Side-chain swaps in a minibinder against phosphoribosylglycinamide formyltransferase

The starting design is a 63-residue helical minibinder that sets its second and third helices against bacterial phosphoribosylglycinamide formyltransferase, an enzyme of purine synthesis. All structures and outcomes here are computed predictions, and real binding may differ.

Target sequence: MPSDFNVAVLISGRGSNLEKLINCAEDYTVKAVFSNKVNAPGLEHARKAGISSLGFNRRDYKSLKDFKAAIFDAVRKSRPDLVALAGFMLIVDPEFVEEFYGRLVNIHPSLLPAYPGLDTHRRALEAGERFHGCTVHFVDAGVDTGPIIAQARCPVLPGDTADTLARRVLNLEHKLYPWVVNSIARGNIWLQNNAVEYTPGAVGEARARNFILNLSRKED

Starting design: MTPEERAKEEVRQAAAAVAAEATPENLRRLLDAYDEIIAHSDDPDVDSSSHEGLQAAKEQYKQ

This is the structural model for those sequences.
């Protein structure tokens, strides 16, 4: 019998990726959702699904350090097998990153390493990119620099605005992120020796779905 | 001064300190200041712009 694979999700805002992680779960359960905003709209997705959710109010804590510690301690207490960042805007504490190395993932709306940071759709348009997309990666201490797991690509079309391109990329995110989390939960994707590893089954699924894997060749 | 207004002032002061001398301590101060704005803000646009400042500071810190 497969054991439950528990995912904790952190959000700061609307939570459209959280909604898809909940609705597309096959091999995992979203067991808890946490936010640094008590009124984050995305918390409603958890409530509607009967999933434990907790928003934190910065004003209840004397310091930023205590505030962030409270959030990450609550995540630890939920005993997740994987932590997924879905629009979480605070820096994850280095101690938490180290503790959850290989068990902490994020999705970013660009084809990393291109366009780390914000406003990626406008930046891609202004640069004249022919392709754009999104990246799911394991988190390390850097900004959007952790080991890449998988990417989804789309064309930049004539007449695109930042908004139309963002919607196209968001549709990719909604397919890619649940697939990656399901694949990790199944044991088909993992981090080993700072490299992302895949089963042949995961490679085949990615090919069928036109996802791009980080297939590095460790050549002699 | 509201806590958010205090955090914005701290960003200004930390940025000035980084401009004078980009020590790890000064860069960490700037990173914390941006996190503080995001932690206090109820405005998604403020969150986004503060996160942009955070990313720029992290790039400088890595150098």
């Amino acid at each position: 019998m497969p054991s439950d694979f528990n995912v904790a999700v952190l959000i700061s805002g609307r939570g459209s990726n959280l909604e898809k992680l909940i609705n597309c779960a096959e091999d995992y359960t979203v067991k808890a959702v946490f936010s640094n905003k008590v009124n984050a709209p995305g918390l409603e997705h958890a409530r509607k699904a009967g999933i434990s959710s907790l928003g934190f109010n910065r004003r209840d804590y004397k310091s930023l350090k205590d505030f962030k510690a409270a959030i990450f301690d609550a995540v630890r207490k939920s005993r997740p097998d994987l932590v997924a960042l879905a629009g979480f805007m605070l820096i994850v504490d280095p101690e938490f990153v180290e503790e959850f190395y290989g068990r902490l993932v994020n999705i970013h709306p660009s084809l990393l390493p291109a366009y780390p940071g914000l406003d990626t759709h406008r930046r891609a348009l202004e640069a004249g990119e022919r392709f754009h997309g999104c990246t799911v990666h394991f988190v390390d201490a850097g900004v959007d620099t952790g080991p890449i797991i998988a990417q989804a690509r789309c064309p930049v079309l004539p007449g695109d605005t930042a908004d139309t391109l963002a919607r196209r990329v968001l549709n990719l995110e909604h397919k890619l992120y649940p697939w990656v989390v399901n694949s990790i939960a199944r044991g088909n994707i993992w981090l080993q020796n700072n490299a992302v590893e895949y089963t042949p089954g995961a490679v085949g699924e990615a090919r069928a779905r036109n996802f791009i894997l980080n297939l590095s060749r460790k050549e002699d | 001064m509201t806590p958010e207004e205090r955090a914005k002032e701290e960003v200004r002061q930390a940025a000035a300190a980084v401009a004078a001398e980009a020590t790890p301590e000064n860069l960490r101060r700037l990173l914390d200041a941006y996190d503080e704005i995001i932690a206090h803000s109820d405005d998604p646009d403020v969150d986004s712009s503060s996160h942009e400042g955070l990313q720029a500071a992290k790039e400088q810190y890595k150098q």

On the binder's helix 2, Asp35 and Glu36 form salt bridges with target Lys68 and Arg58, respectively, while Ala39 rests against target Arg58 and Phe67. Binder Leu31, Ile38, His51 and Leu54 cover a nonpolar loop stretch of the target, Met89, Leu90 and Ile91. Along helix 3, binder Asp47 pairs with target Lys37, and binder Lys58 reaches target Val143. Each mutant is made from and compared with the baseline, the best design so far.

1. A39P+H51F ranks worse than the starting design. Binder Ala39 originally meets target Arg58 and Phe67, and binder His51 touches target Leu118 and hydrogen bonds to the backbone of Met89. The mutant cannot be placed reliably, so its contacts are unknown. Proline may distort helix 2, and phenylalanine cannot make histidine's hydrogen bond; either could be responsible.

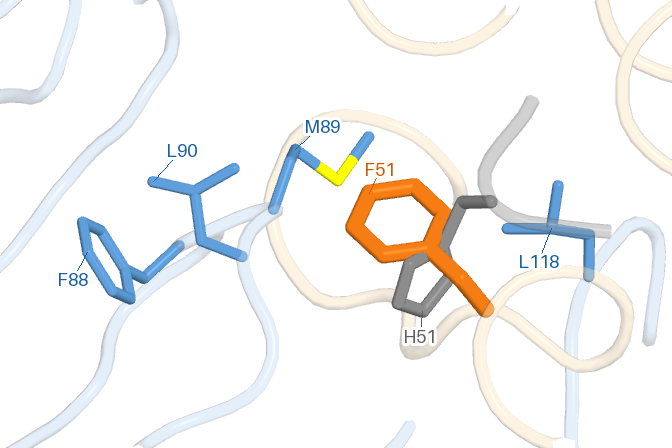
H51F near target Phe88, Met89, Leu90 and Leu118, with the old side chain gray, the new one orange and target residues blue. These views use one predicted model apiece and draw its polar contacts as dashes; a bond that most other predictions lack is treated as absent in the text.

2. With E36K+D47T, predicted affinity is lower. The swaps remove the binder acids that pair with target Arg58 and Lys37, and no dependable bound arrangement emerges. Lysine would put a positive charge beside arginine, while threonine cannot form a salt bridge, so poorer charge matching is a plausible cause.

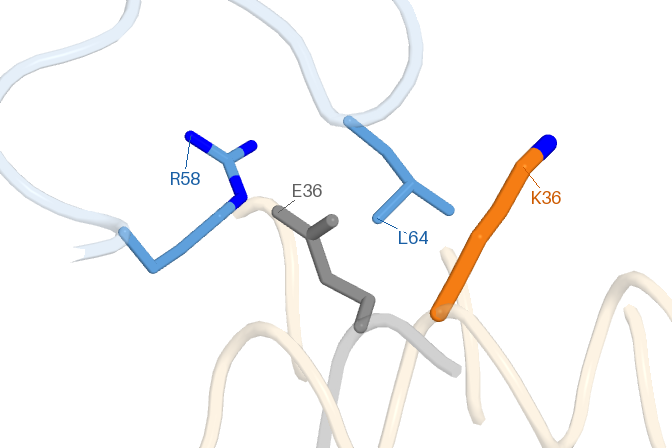
E36K beside target Arg58 and Leu64.

3. D35K+A39L makes the modelled interaction weaker. In the baseline, binder Asp35 lies among target Leu64, Leu90 and Ile91, pairing with Lys68 and accepting a hydrogen bond from the Ile91 backbone. Lysine can fill neither polar role. However, the mutant's position on the target is uncertain, and the larger leucine may also contribute.

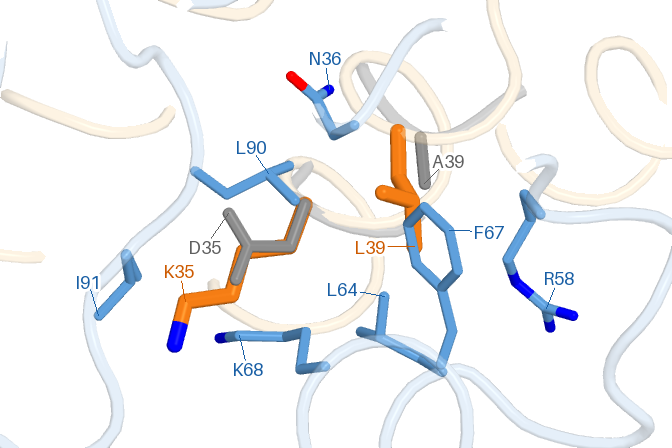
D35K+A39L laid onto the earlier design's pose, with target Arg58, Leu64, Phe67, Lys68 and Ile91.

4. Computed binding goes down with A39W+L54M. Tryptophan may crowd the space that binder Ala39 occupies beside target Arg58 and Phe67, and flexible methionine may cover target Ile91 less well than binder Leu54 does. Without a trustworthy model of this complex, both ideas remain tentative. The starting design is still the baseline.

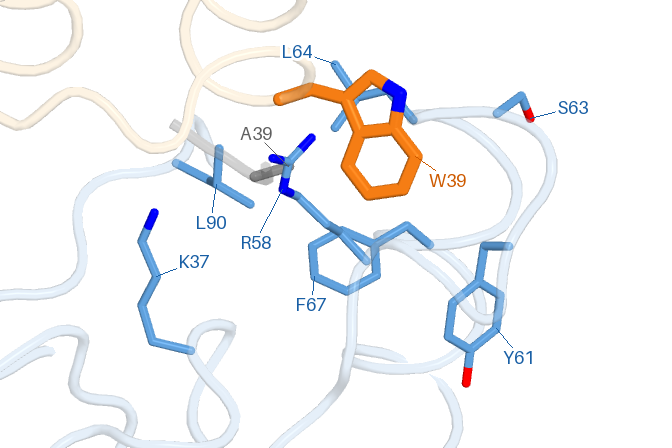
A39W among target Lys37, Arg58, Tyr61, Leu64, Phe67 and Leu90.

5. D35E brings a large predicted gain and becomes the baseline. Binder Glu35 keeps the salt bridge to target Lys68, the hydrogen bond to the Ile91 backbone and the contacts with Leu64, Leu90 and Ile91. It now also lies against Lys68, and elsewhere binder Glu52 meets target Leu118. The extra methylene probably lets the same charge reach its partners more comfortably while adding packing surface.

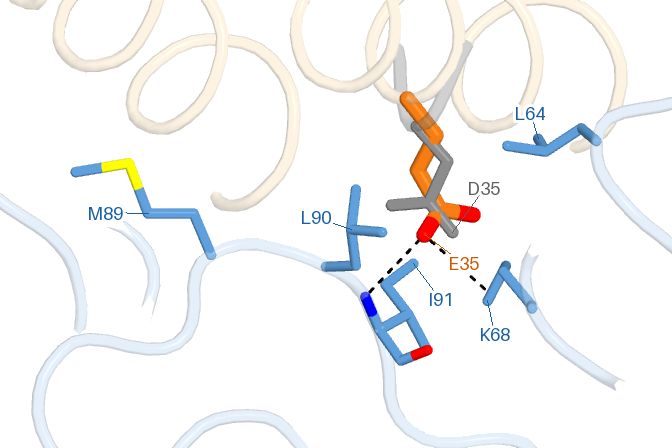
D35E with target Leu64, Lys68, Leu90 and Ile91.

6. P3E+I38V ranks far worse. On helix 1, binder Pro3 only grazes target Arg59, and Glu3 has no lasting contact. Binder Val38 retains isoleucine's backbone hydrogen bond to target Lys37 and its contact with Leu90, and adds Met89; binder Asp42 also gains a salt bridge to target Arg59. These contacts do not explain the loss.

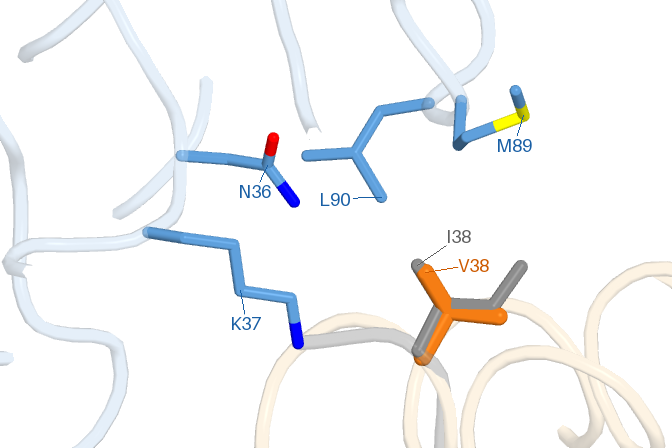
I38V beside target Asn36, Lys37, Met89 and Leu90.

7. Predicted affinity is much higher with I37V+K62L, and both swaps join the baseline. Binder position 37 has no persistent target contact before or after. Near the end of helix 3, Lys62 only brushes target Thr145, whereas Leu62 settles against target Gly142, and binder Lys58 gains a hydrogen bond to the backbone of target Ala141. Leucine may seat this end of the helix better, though an indirect effect of Val37 cannot be excluded.

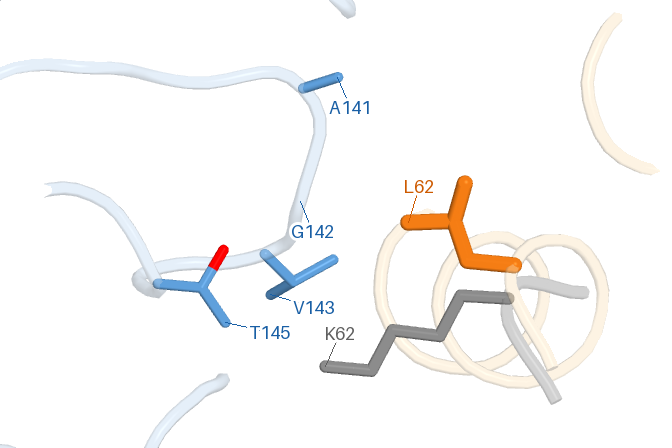
K62L near target Ala141, Gly142, Val143 and Thr145.

8. A39I gives a predicted loss and is set aside. Binder Ile39 keeps alanine's contacts with target Arg58 and Phe67 and extends to Leu90. Binder Leu31, Asp32 and Asp47 also pick up contacts with target Ile91, Leu64 and Met89, respectively. The added contacts leave the result unexplained: touching more of the target need not mean fitting it better.

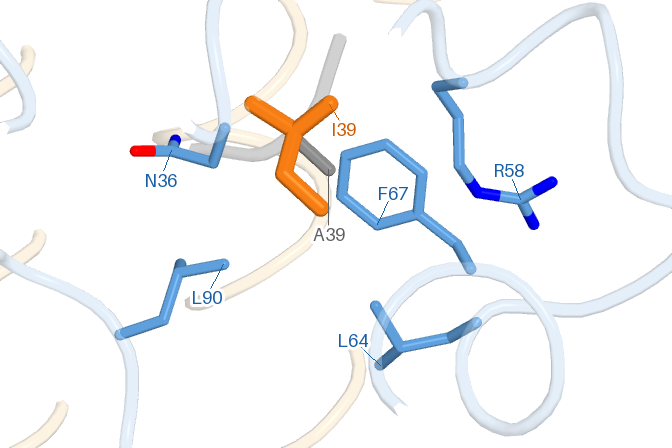
A39I with target Arg58, Leu64, Phe67 and Leu90.

9. With A39I+D47M, the modelled interaction gets stronger, and the pair is carried forward. Binder Ile39 again meets target Arg58, Phe67 and Leu90, and its backbone now hydrogen bonds to Lys37. Binder Met47 trades aspartate's salt bridge for packing against target Lys37 and Met89, and binder Ile38 also reaches Met89. Only D47M separates this mutant from the previous one, so methionine makes the difference when Ile39 is present. Its nonpolar chain probably suits Met89 and the hydrocarbon stem of Lys37.

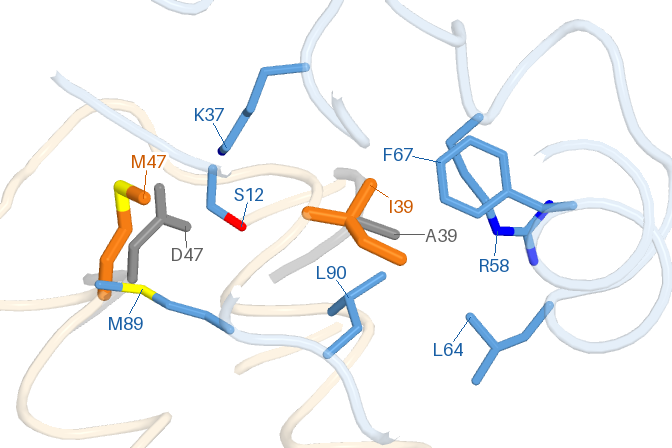
A39I+D47M with target Lys37, Arg58, Phe67, Met89 and Leu90.

10. E35D+E36K sends computed binding sharply down. The first swap undoes the favorable lengthening of the binder acid beside target Lys68. The second replaces binder Glu36, which pairs with target Arg58 and touches Leu64, with a positive residue. The mutant has no reliable placement, but shorter reach and charge repulsion could both contribute.

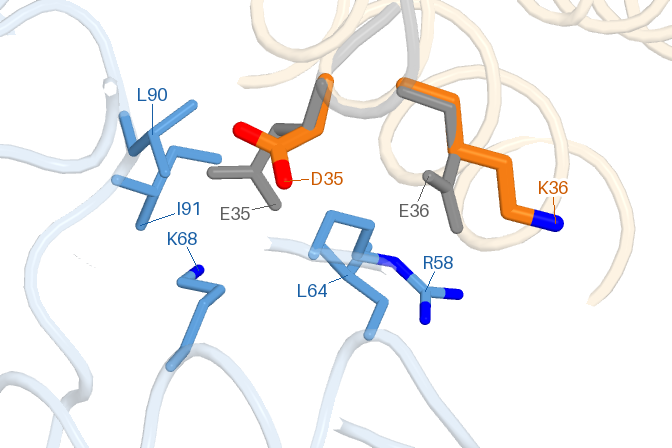
E35D+E36K laid onto the earlier design's pose, with target Arg58, Leu64, Lys68, Leu90 and Ile91.

11. H51R+E59R ranks about the same, so the baseline stands. Binder Arg51 preserves histidine's contacts with target Met89 and Leu118 and adds a hydrogen bond to the Phe88 backbone. Binder position 59 leans on target Val143 with either charge. These helix 3 sites seem tolerant, although opposing effects could be cancelling.

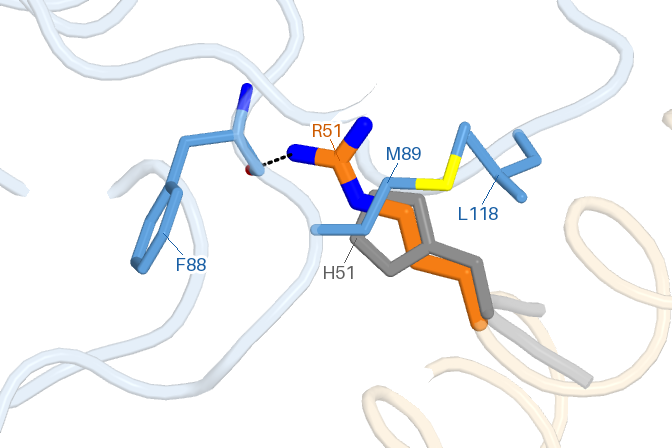
H51R beside target Phe88, Met89 and Leu118.

12. S48D leaves predicted affinity essentially unchanged and is not kept. On helix 3, binder Ser48 just skims target Leu118, and Asp48 makes only glancing contact with Met89 and Leu118. The position probably lies too near the rim of the interface for this swap to matter.

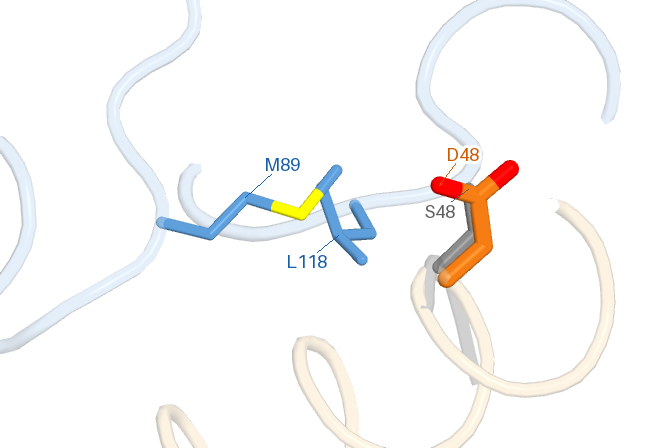
S48D near target Met89 and Leu118.

13. With E52D+K58L, computed binding holds roughly level, and the baseline stays. The shorter acid at binder position 52 still reaches target Leu118. Binder Leu58 loses lysine's hydrogen bond to the backbone of target Ala141 but maintains contact with Ile91 and Val143, suggesting that lysine's hydrocarbon portion does much of its work here.

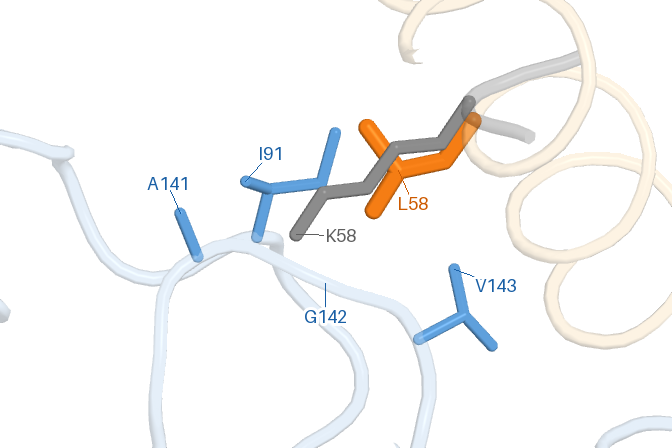
K58L with target Ile91, Ala141, Gly142 and Val143.

14. E52Q+K58I produces a large predicted loss. Binder Gln52 still touches target Leu118, and binder Ile58 meets target Ile91 and Val143 without bonding to Ala141. The previous mutant lacks that bond too, so the contacts do not account for the difference. Isoleucine's branch near the backbone may fit the helix poorly, or the negative charge at position 52 may matter.

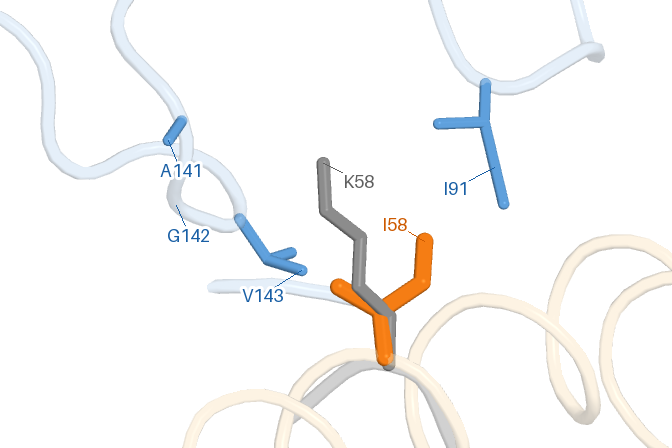
K58I with target Ile91, Ala141, Gly142 and Val143.

15. E35D+I39N makes the modelled interaction much weaker. Binder Asp35 still pairs with target Lys68 but loses both the contact and the backbone hydrogen bond with Ile91. Binder Asn39 retains isoleucine's contacts and adds a hydrogen bond to target Asn36, yet places a polar amide against Phe67 and Leu90. The shortened acid is a likely cause, given mutant 5, and burying the amide may add to the cost.

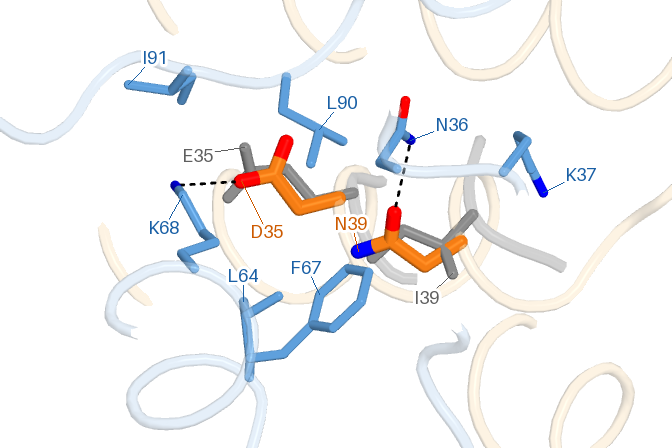
E35D+I39N among target Asn36, Phe67, Lys68, Leu90 and Ile91.

The best design overall is mutant 9, which carries D35E+I37V+A39I+D47M+K62L. It ranks far better than the start, and its interface is predicted with confidence.

Final design: MTPEERAKEEVRQAAAAVAAEATPENLRRLLDAYEEVIIHSDDPDVMSSSHEGLQAAKEQYLQ

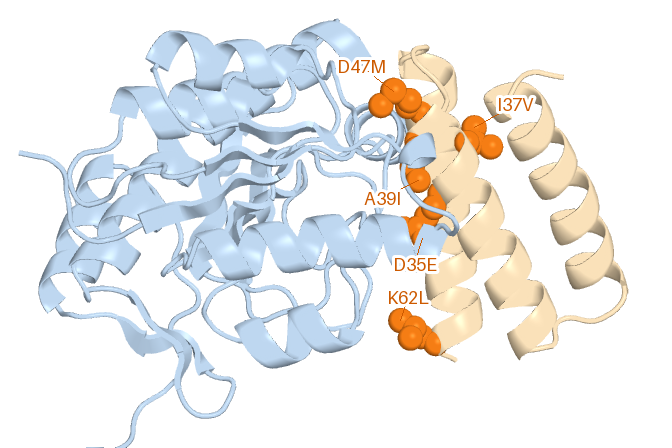
The whole final complex, with the target pale blue, the binder pale orange and side chains that differ from the start as orange spheres.

Against this target, the predictions favor a binder that covers Met89, Leu90 and Ile91 with largely nonpolar side chains and offers acids to the basic residues alongside. The clearest preference is for glutamate at binder position 35, long enough to engage target Lys68 and the Ile91 backbone together, with binder Glu36 next to it facing target Arg58. Binder Leu31, Ile38, Ile39, Met47 and Leu54 supply the nonpolar surface, with Ile39 favored only in company with Met47. Near target Ala141 to Val143, the favored design has binder Lys58 and Leu62, the latter tested only together with Val37.

Binder positions 48, 51 and 59 appear to allow some variation. The predictions argue against shortening Glu35 and, on the less certain evidence of paired swaps, against lysine at 35 or 36, valine at 38, proline, leucine, tryptophan or asparagine at 39, and Gln52 combined with Ile58.